# Side-chain replacements in a minibinder for UMP-CMP kinase 2

The target is the mitochondrial-like UMP-CMP kinase 2 of Macrosteles quadrilineatus, possibly a single domain of it: MVSILQVWQDATVQFPNAKVMRSLFINKCFSSPTVWDNRFADRNRQPFINIESNSPKTRDKVAKALAARIKGQFVENPPKCLLPAWYIYRSPQHELHRVYYALGLYGMSHAVKVHWVKRPVVMTGYWFDRTTTTLADLFEDSPLPPEASSVYMFPKDLMKPDLTIFLDMGELAVEELEDPNISDEKPAGWVSRYTNIFRTFPTQLKIQSYTWSGESAENVTESLLQMIQSQLGRSLEQLTEIK

The starting binder has 94 residues: GVFDYDDEEDKKYVKKIMKEMDKIMNKVYKNLEEFKKDPELREKMIKELEKFRDEAIKKVKELAKEGKISDENAEKLLIIIEGLSLILIALKNM

Here is the predicted structure of the unmutated complex.
Amino acid sequence: MVSILQVWQDATVQFPNAKVMRSLFINKCFSSPTVWDNRFADRNRQPFINIESNSPKTRDKVAKALAARIKGQFVENPPKCLLPAWYIYRSPQHELHRVYYALGLYGMSHAVKVHWVKRPVVMTGYWFDRTTTTLADLFEDSPLPPEASSVYMFPKDLMKPDLTIFLDMGELAVEELEDPNISDEKPAGWVSRYTNIFRTFPTQLKIQSYTWSGESAENVTESLLQMIQSQLGRSLEQLTEIK
Amino acid sequence: GVFDYDDEEDKKYVKKIMKEMDKIMNKVYKNLEEFKKDPELREKMIKELEKFRDEAIKKVKELAKEGKISDENAEKLLIIIEGLSLILIALKNM
């Protein structure tokens, strides 16, 4: 698979509007130098936690609350460095829409390297979400790629989360699909298709599932906090320790 | 999306501002080829877009001060509206 930077370089030759996105990405998304090096032991950094859901509204609410509870950094897609161009590329019908959100992943990955030397990173809208959204959109009427396809393999050039949690919000996710602020318009069955695709990722990626059973967002946040401490082997005190 | 709404009032005002953004940007894109050929029309659009940006910034700041939109959503709106400066640069260098 051609790297996202190669695809983007080819696109800027053919699509002059891509120059705006390129300029923001180069000048804004990499303005903060990283100090992370793969020679650093895990004990010299805080964890990178990815929260995804079939209910983006609840996902972001819970992830922000979780980040606050562990004194972590919340990161979302698009990252702030690309937000000035979000209006241009936000429509799924825009020819560069998918490129814009793919560059967002690399901006988010860089933000992990900047922040996790001091505090945990809690992130939403990352690679699993973008991949699942794209597959749900493109394969409405055709079979999904087989499970062995490279589309389900986490890219080697993105920071891999220490923990990924999928929140299945059940019927609430269907209700939120009708909210125009979450999606432009999705066909019937899209939430079910998204959910099934998300569960197709290889078990080696160790995605943890949480199934909503009617509890409040506050209680979901508490449950995720307990899951994070258990899965990472870290107490709340250790998660909140500023490095 | 990009916006997480605190309440229905926050949602109402954010959506109103975004709808006005849609209107002016549709006007820009609809006439893009004519702007290449007609500098007077292009300059008129530049002036209109500059005026819109400046007024929208003021309105977002007022709404945030009045507590009608969240501080988080106000920050996001200001960043998005300042992004119109990228479109202005493109028009001025056309």

The site centers on a helical stretch of the target carrying K80, L83, P84, W86, Y87, I88 and R90. Around it lie V20, L24, K28, D60 and K64 in helices, F74 and E76 in a strand, and P78 and N181 in loops. The binder meets it with its N-terminal loop and its first and third helices.

All structures and outcomes here are computed, and none is measured in the laboratory. Each candidate is compared with the template, meaning the best design so far. Replacements always refer to the binder.

## I87→M

What happens when I87, which rests on target I88 from the third helix, becomes methionine?

The candidate is inferior by the score. M87 finds no steady partner, and binder D22 loses a hydrogen bond to target Y87. New contacts, from binder Y29 to target N17 and binder I80 to target Y87, apparently do not compensate.

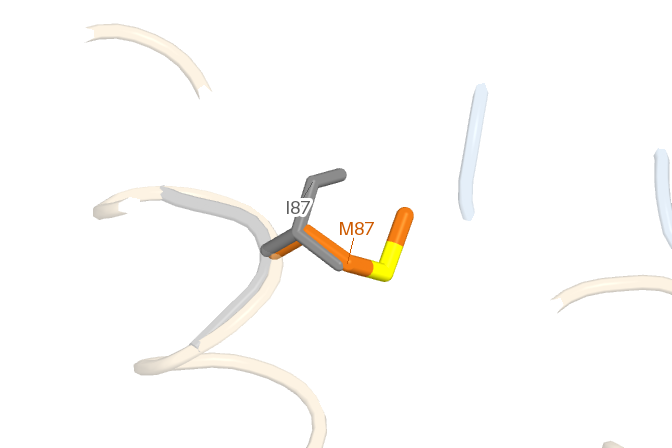
I87→M with the old binder laid onto the new pose and no target residue near enough to draw; in close-ups, old side chains are gray, new ones orange and target residues blue. Only one of the repeated predictions is pictured each time, with dashes for its possible hydrogen bonds; some don't hold up in repeat predictions, and the text doesn't count them.

## Y5→S, M21→T and D22→M

Loop residue Y5 touches and hydrogen-bonds to target N181. In the first helix, M21 and D22 engage target Y87, and D22 also forms a salt bridge with target R90. How does replacing all three fare?

Predicted affinity decreases. S5 and T21 hold no steady contacts, while M22 simply lies against target Y87. The binder shifts, losing its hold on target V20 and I88. Lost polar bonds may contribute, but no single replacement can be blamed.

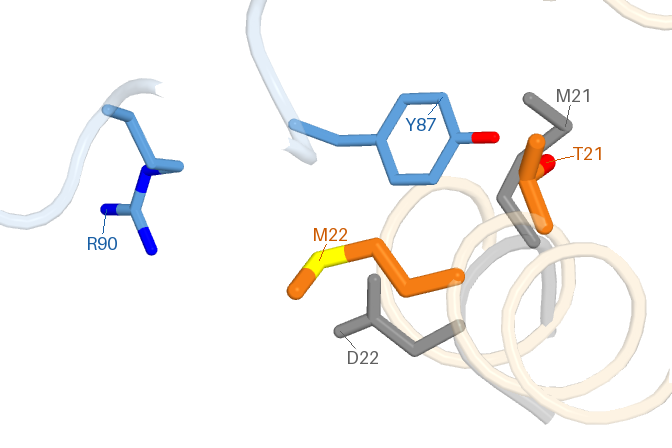
D22→M and M21→T near target Y87 and R90, with the old binder laid onto the new pose.

## D22→Y

Can tyrosine stand in for D22, the partner of target Y87 and R90?

The score is essentially unchanged, and the template stays. Y22 has no lasting contact, the pose moves, and binder M18 and I87 lose their packing on target Y87 and I88, respectively. The contacts do not explain why this costs so little.

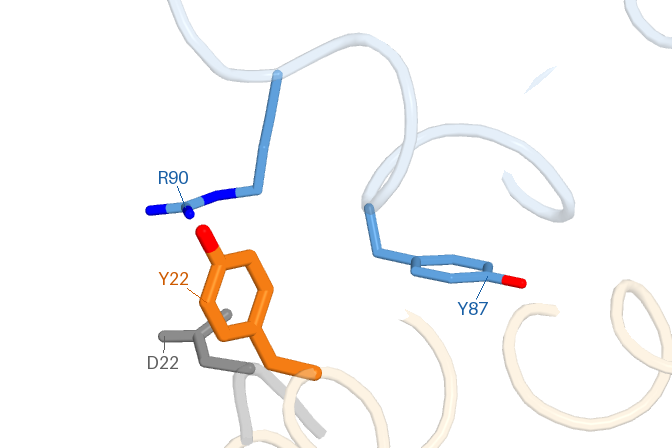
D22→Y beside target Y87 and R90.

## E72→A

In the third helix, E72 pairs with target K64 but also sits near the like-charged target E76. What does removing its charge do?

The calculation disfavors it. A72 makes no steady contact and the binder shifts, with I80 reaching target Y87 and D22 losing a hydrogen bond to it. The salt bridge is probably worth more than the repulsion costs.

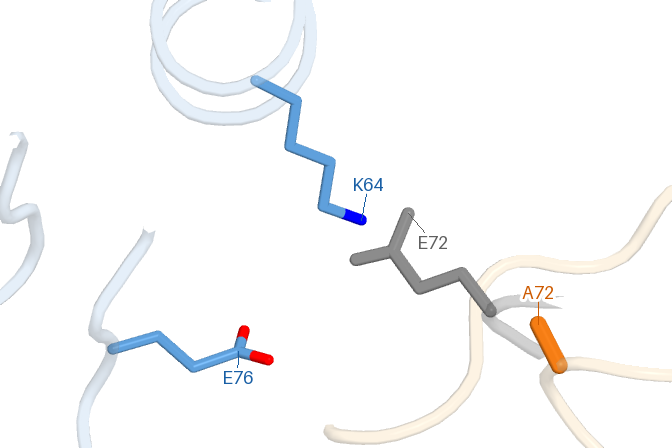
E72→A with target K64 and E76.

## I79→L

I79, in the third helix, packs against target L83 and P84. Does its isomer leucine behave differently?

Predicted affinity increases, and this candidate becomes the template. L79 lies against target K80 and L83, while binder I80 gives up its contact with target L83. Leucine branches farther from the backbone and suits helices well, which may help it fit along the hydrocarbon part of the lysine.

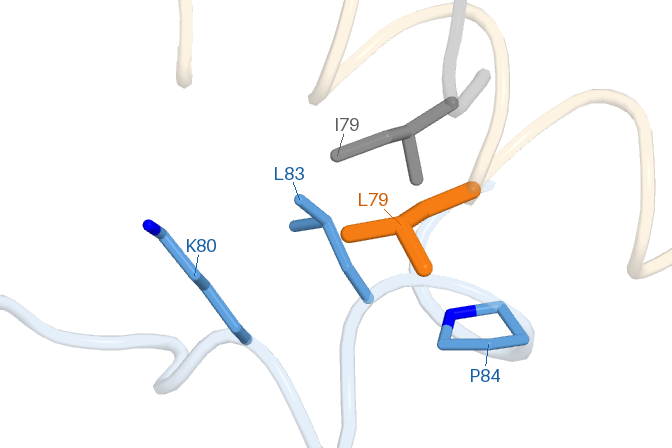
I79→L among target K80, L83 and P84.

## L32→A

What follows from shortening L32, a first-helix residue with no steady target contact?

The score barely moves, so the template is kept. A32 has no partner either, suggesting that this position adds little to the interface.

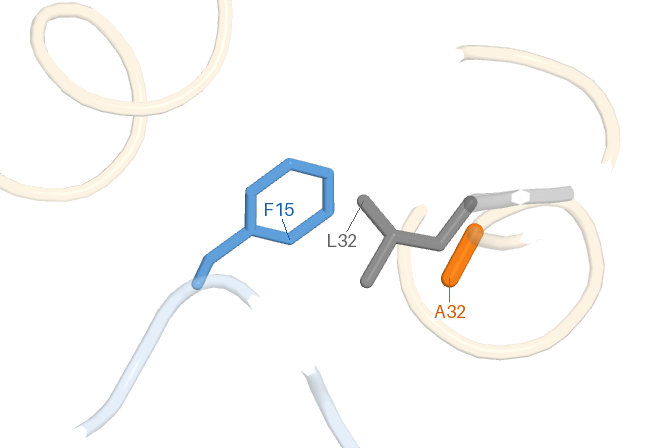
L32→A near target F15.

## M21→L

M21 leans on the ring of target Y87. How does leucine compare?

The calculation has no real preference, and methionine stays. L21 packs on the same tyrosine, so either hydrophobic side chain seems adequate.

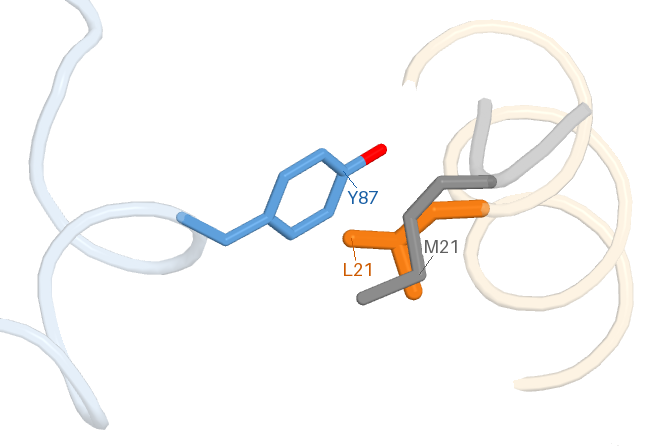
M21→L next to target Y87.

## D22→Y again

In the current template, D22 packs on and hydrogen-bonds to target Y87 and pairs with target R90. What does tyrosine do in this setting?

This candidate is inferior by the score. Y22 keeps the packing but forms neither the hydrogen bond nor the salt bridge. Those losses plausibly matter, although the earlier neutral result shows that the cost depends on the template.

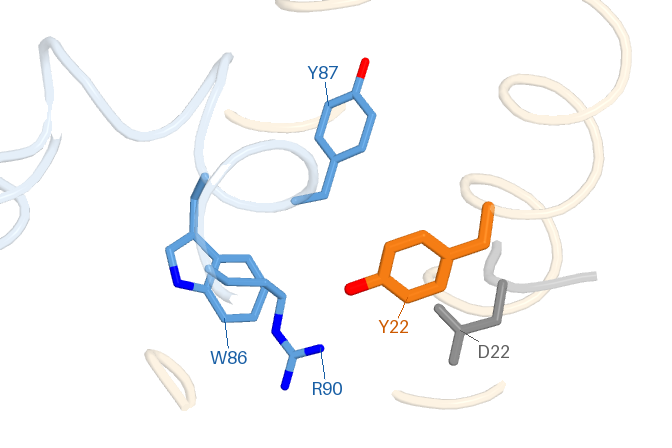
D22→Y with target W86, Y87 and R90.

## E72→R

What if the charge of E72, between target K64 and E76, is reversed?

Predicted affinity falls. R72 sits near the positive target K64 and forms no bridge to target E76, and binder V2 loses touch with target P78. As with alanine, the missing salt bridge is a likely cause, now joined by repulsion.

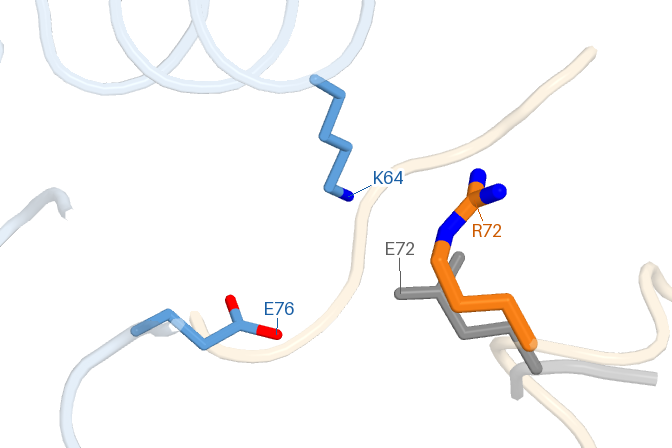
E72→R with target K64 and E76.

## I87→M again

In this template, I87 has no steady target contact. How does methionine fare here?

It scores about the same and is not adopted. M87 also lacks a partner. Perhaps the replacement costs something only when isoleucine has a contact to lose.

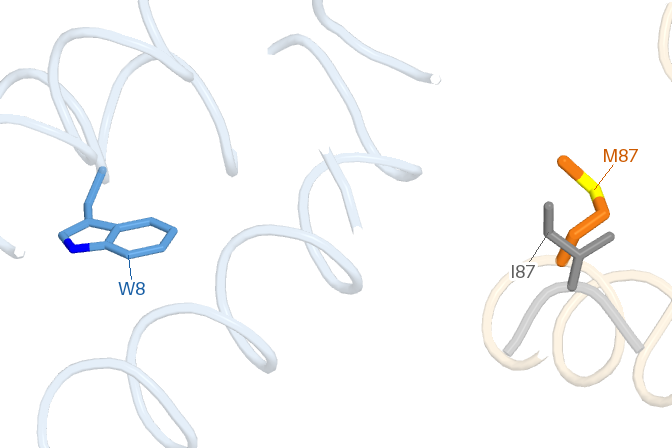
I87→M near target W8.

## D4→H

Loop residue D4 forms a salt bridge with target K64, close to the acidic target D60 and E76. What does histidine do there?

The calculation favors it, and it joins the template. H4 packs against target D60 and K64 and hydrogen-bonds to target E76. Binder K76 also no longer sits near the like-charged target K64. A largely neutral ring probably relieves repulsion while still offering a polar bond.

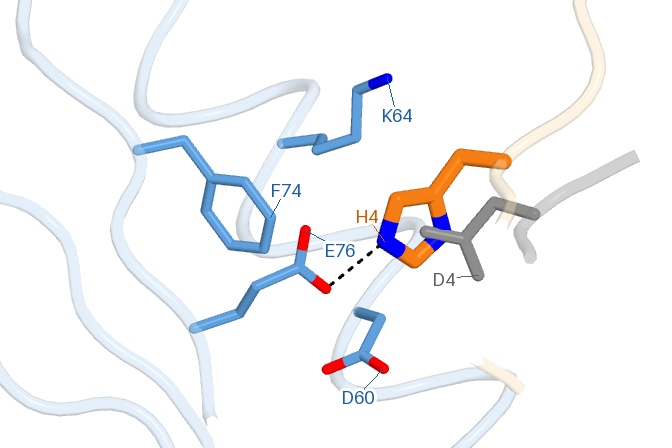
D4→H among target D60, K64, F74 and E76.

## L86→A

L86, in the third helix, only grazes target L24 and P84. Does its size matter?

Predicted affinity holds level, and leucine remains. A86 contacts target V20, and binder I87 picks up target F15. These contacts may offset what the larger side chain supplied.

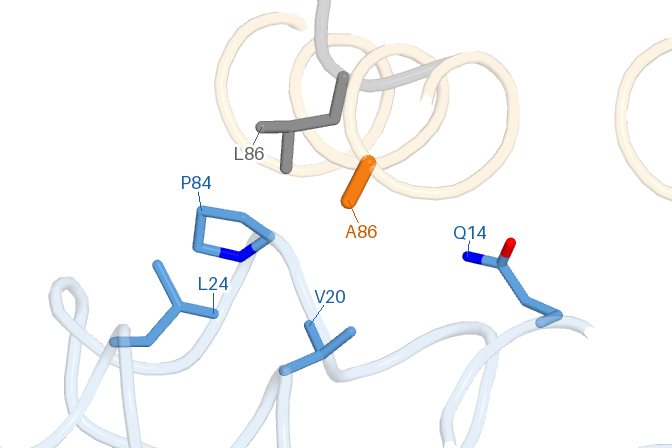
L86→A with target Q14, V20, L24 and P84.

## G83→L

G83, also in the third helix, brushes target P84. What does adding a leucine side chain do?

Predicted affinity decreases sharply. The complex has no reliable modelled arrangement, so new contacts cannot be read. A plausible inference is that glycine lets the helices approach closely and leucine gets in the way.

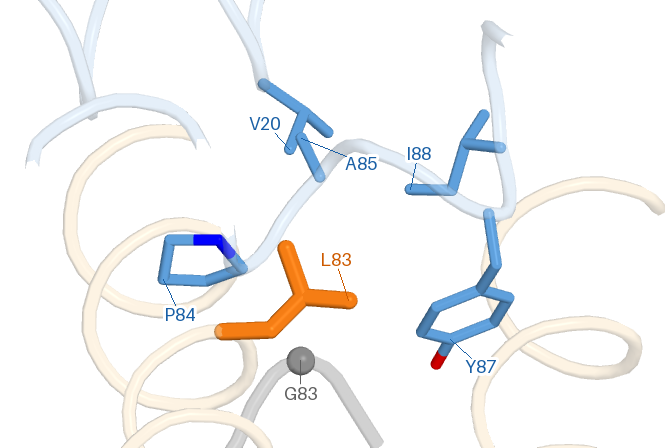
G83→L with target V20, P84, A85, Y87 and I88.

## M21→L, K59→L and K92→R

M21 packs on target Y87, whereas K59 in the second helix and K92 in the third have no steady target contacts. How do these replacements fare together?

The candidate is superior by the score, and all three carry forward. L21 still rests on target Y87, and neither L59 nor R92 gains a partner. The contacts leave the gain unexplained. M21→L alone was neutral on an earlier template, and no individual replacement can be credited.

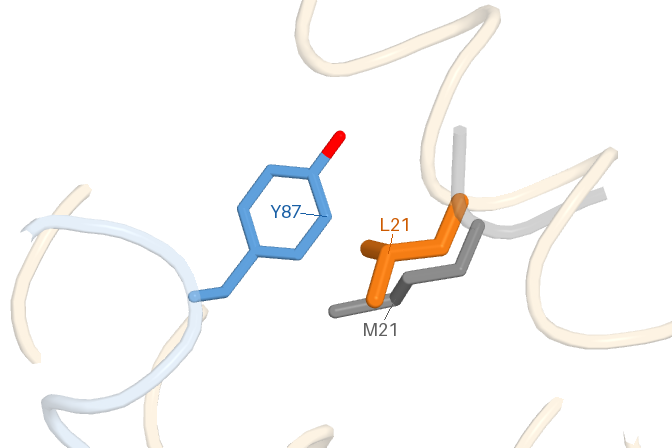
M21→L against target Y87.

## K15→E, E75→K and G83→K

K15, in the first helix, lightly touches target N181. In the third, E75 packs on and pairs with target K80, and G83 skims target P84. What do two charge reversals and an added lysine do?

The calculation strongly disfavors them and cannot place the binder with confidence. K75 would face another positive charge, and K83 might crowd the interface as leucine seems to, but their effects cannot be separated from each other or from that of E15.

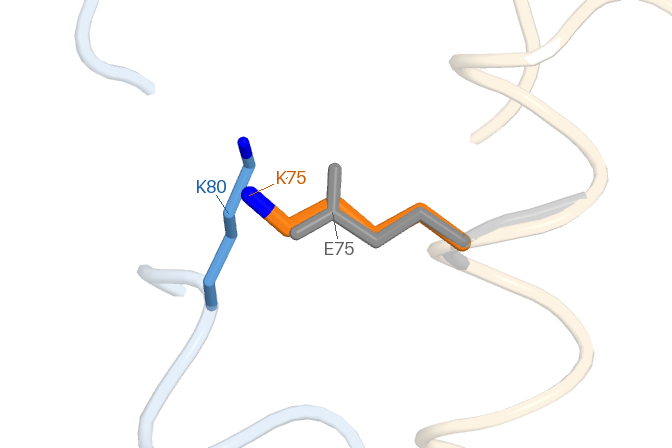
E75→K near target K80, with the candidate laid onto the earlier design's pose.

## The resulting design

The best design combines D4→H, M21→L, K59→L, I79→L and K92→R. It is far superior to the start by the score, and its interface is predicted with confidence.

Its sequence is: GVFHYDDEEDKKYVKKIMKELDKIMNKVYKNLEEFKKDPELREKMIKELEKFRDEAIKLVKELAKEGKISDENAEKLLLIIEGLSLILIALRNM

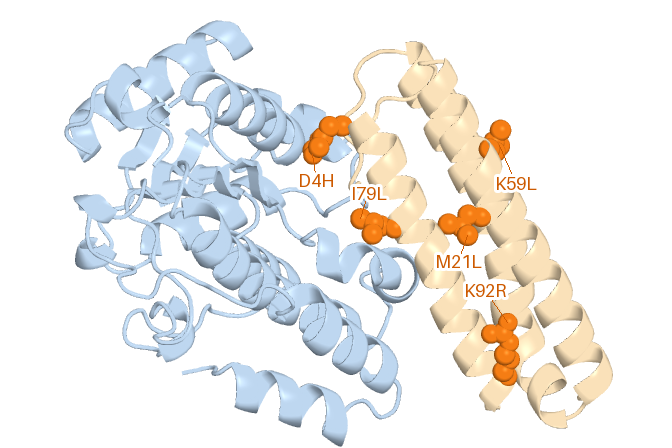
The final complex, with the target pale blue, the binder pale orange and side chains that differ from the start as orange spheres.

## What this target wants

The predictions favor hydrophobic cover for target L83, P84, W86 and Y87, supplied by binder V2, M18, L21, M25, L79 and I80. Leucine is preferred over isoleucine at 79, while methionine and leucine both serve at 21. Binder L86 and I87 extend the cover to target V20 and I88, though 86 tolerates alanine.

Around this patch, the models favor complementary charges. Binder D22 pairs with target R90 and hydrogen-bonds to target Y87, and binder E72, E75 and E82 meet target K64, K80 and K28, respectively. Binder K76 pairs with target E76. Of these pairings, E72 has the clearest support, while those of E75, K76 and E82 are not tested alone. At binder position 4, beside target D60 and E76, histidine is favored over aspartate.

The calculations argue against removing or reversing the charge at 72 and, less consistently, against tyrosine at 22 or methionine at 87. Above all, they favor keeping glycine at binder position 83, since both candidates with a large side chain there lack a reliable predicted complex.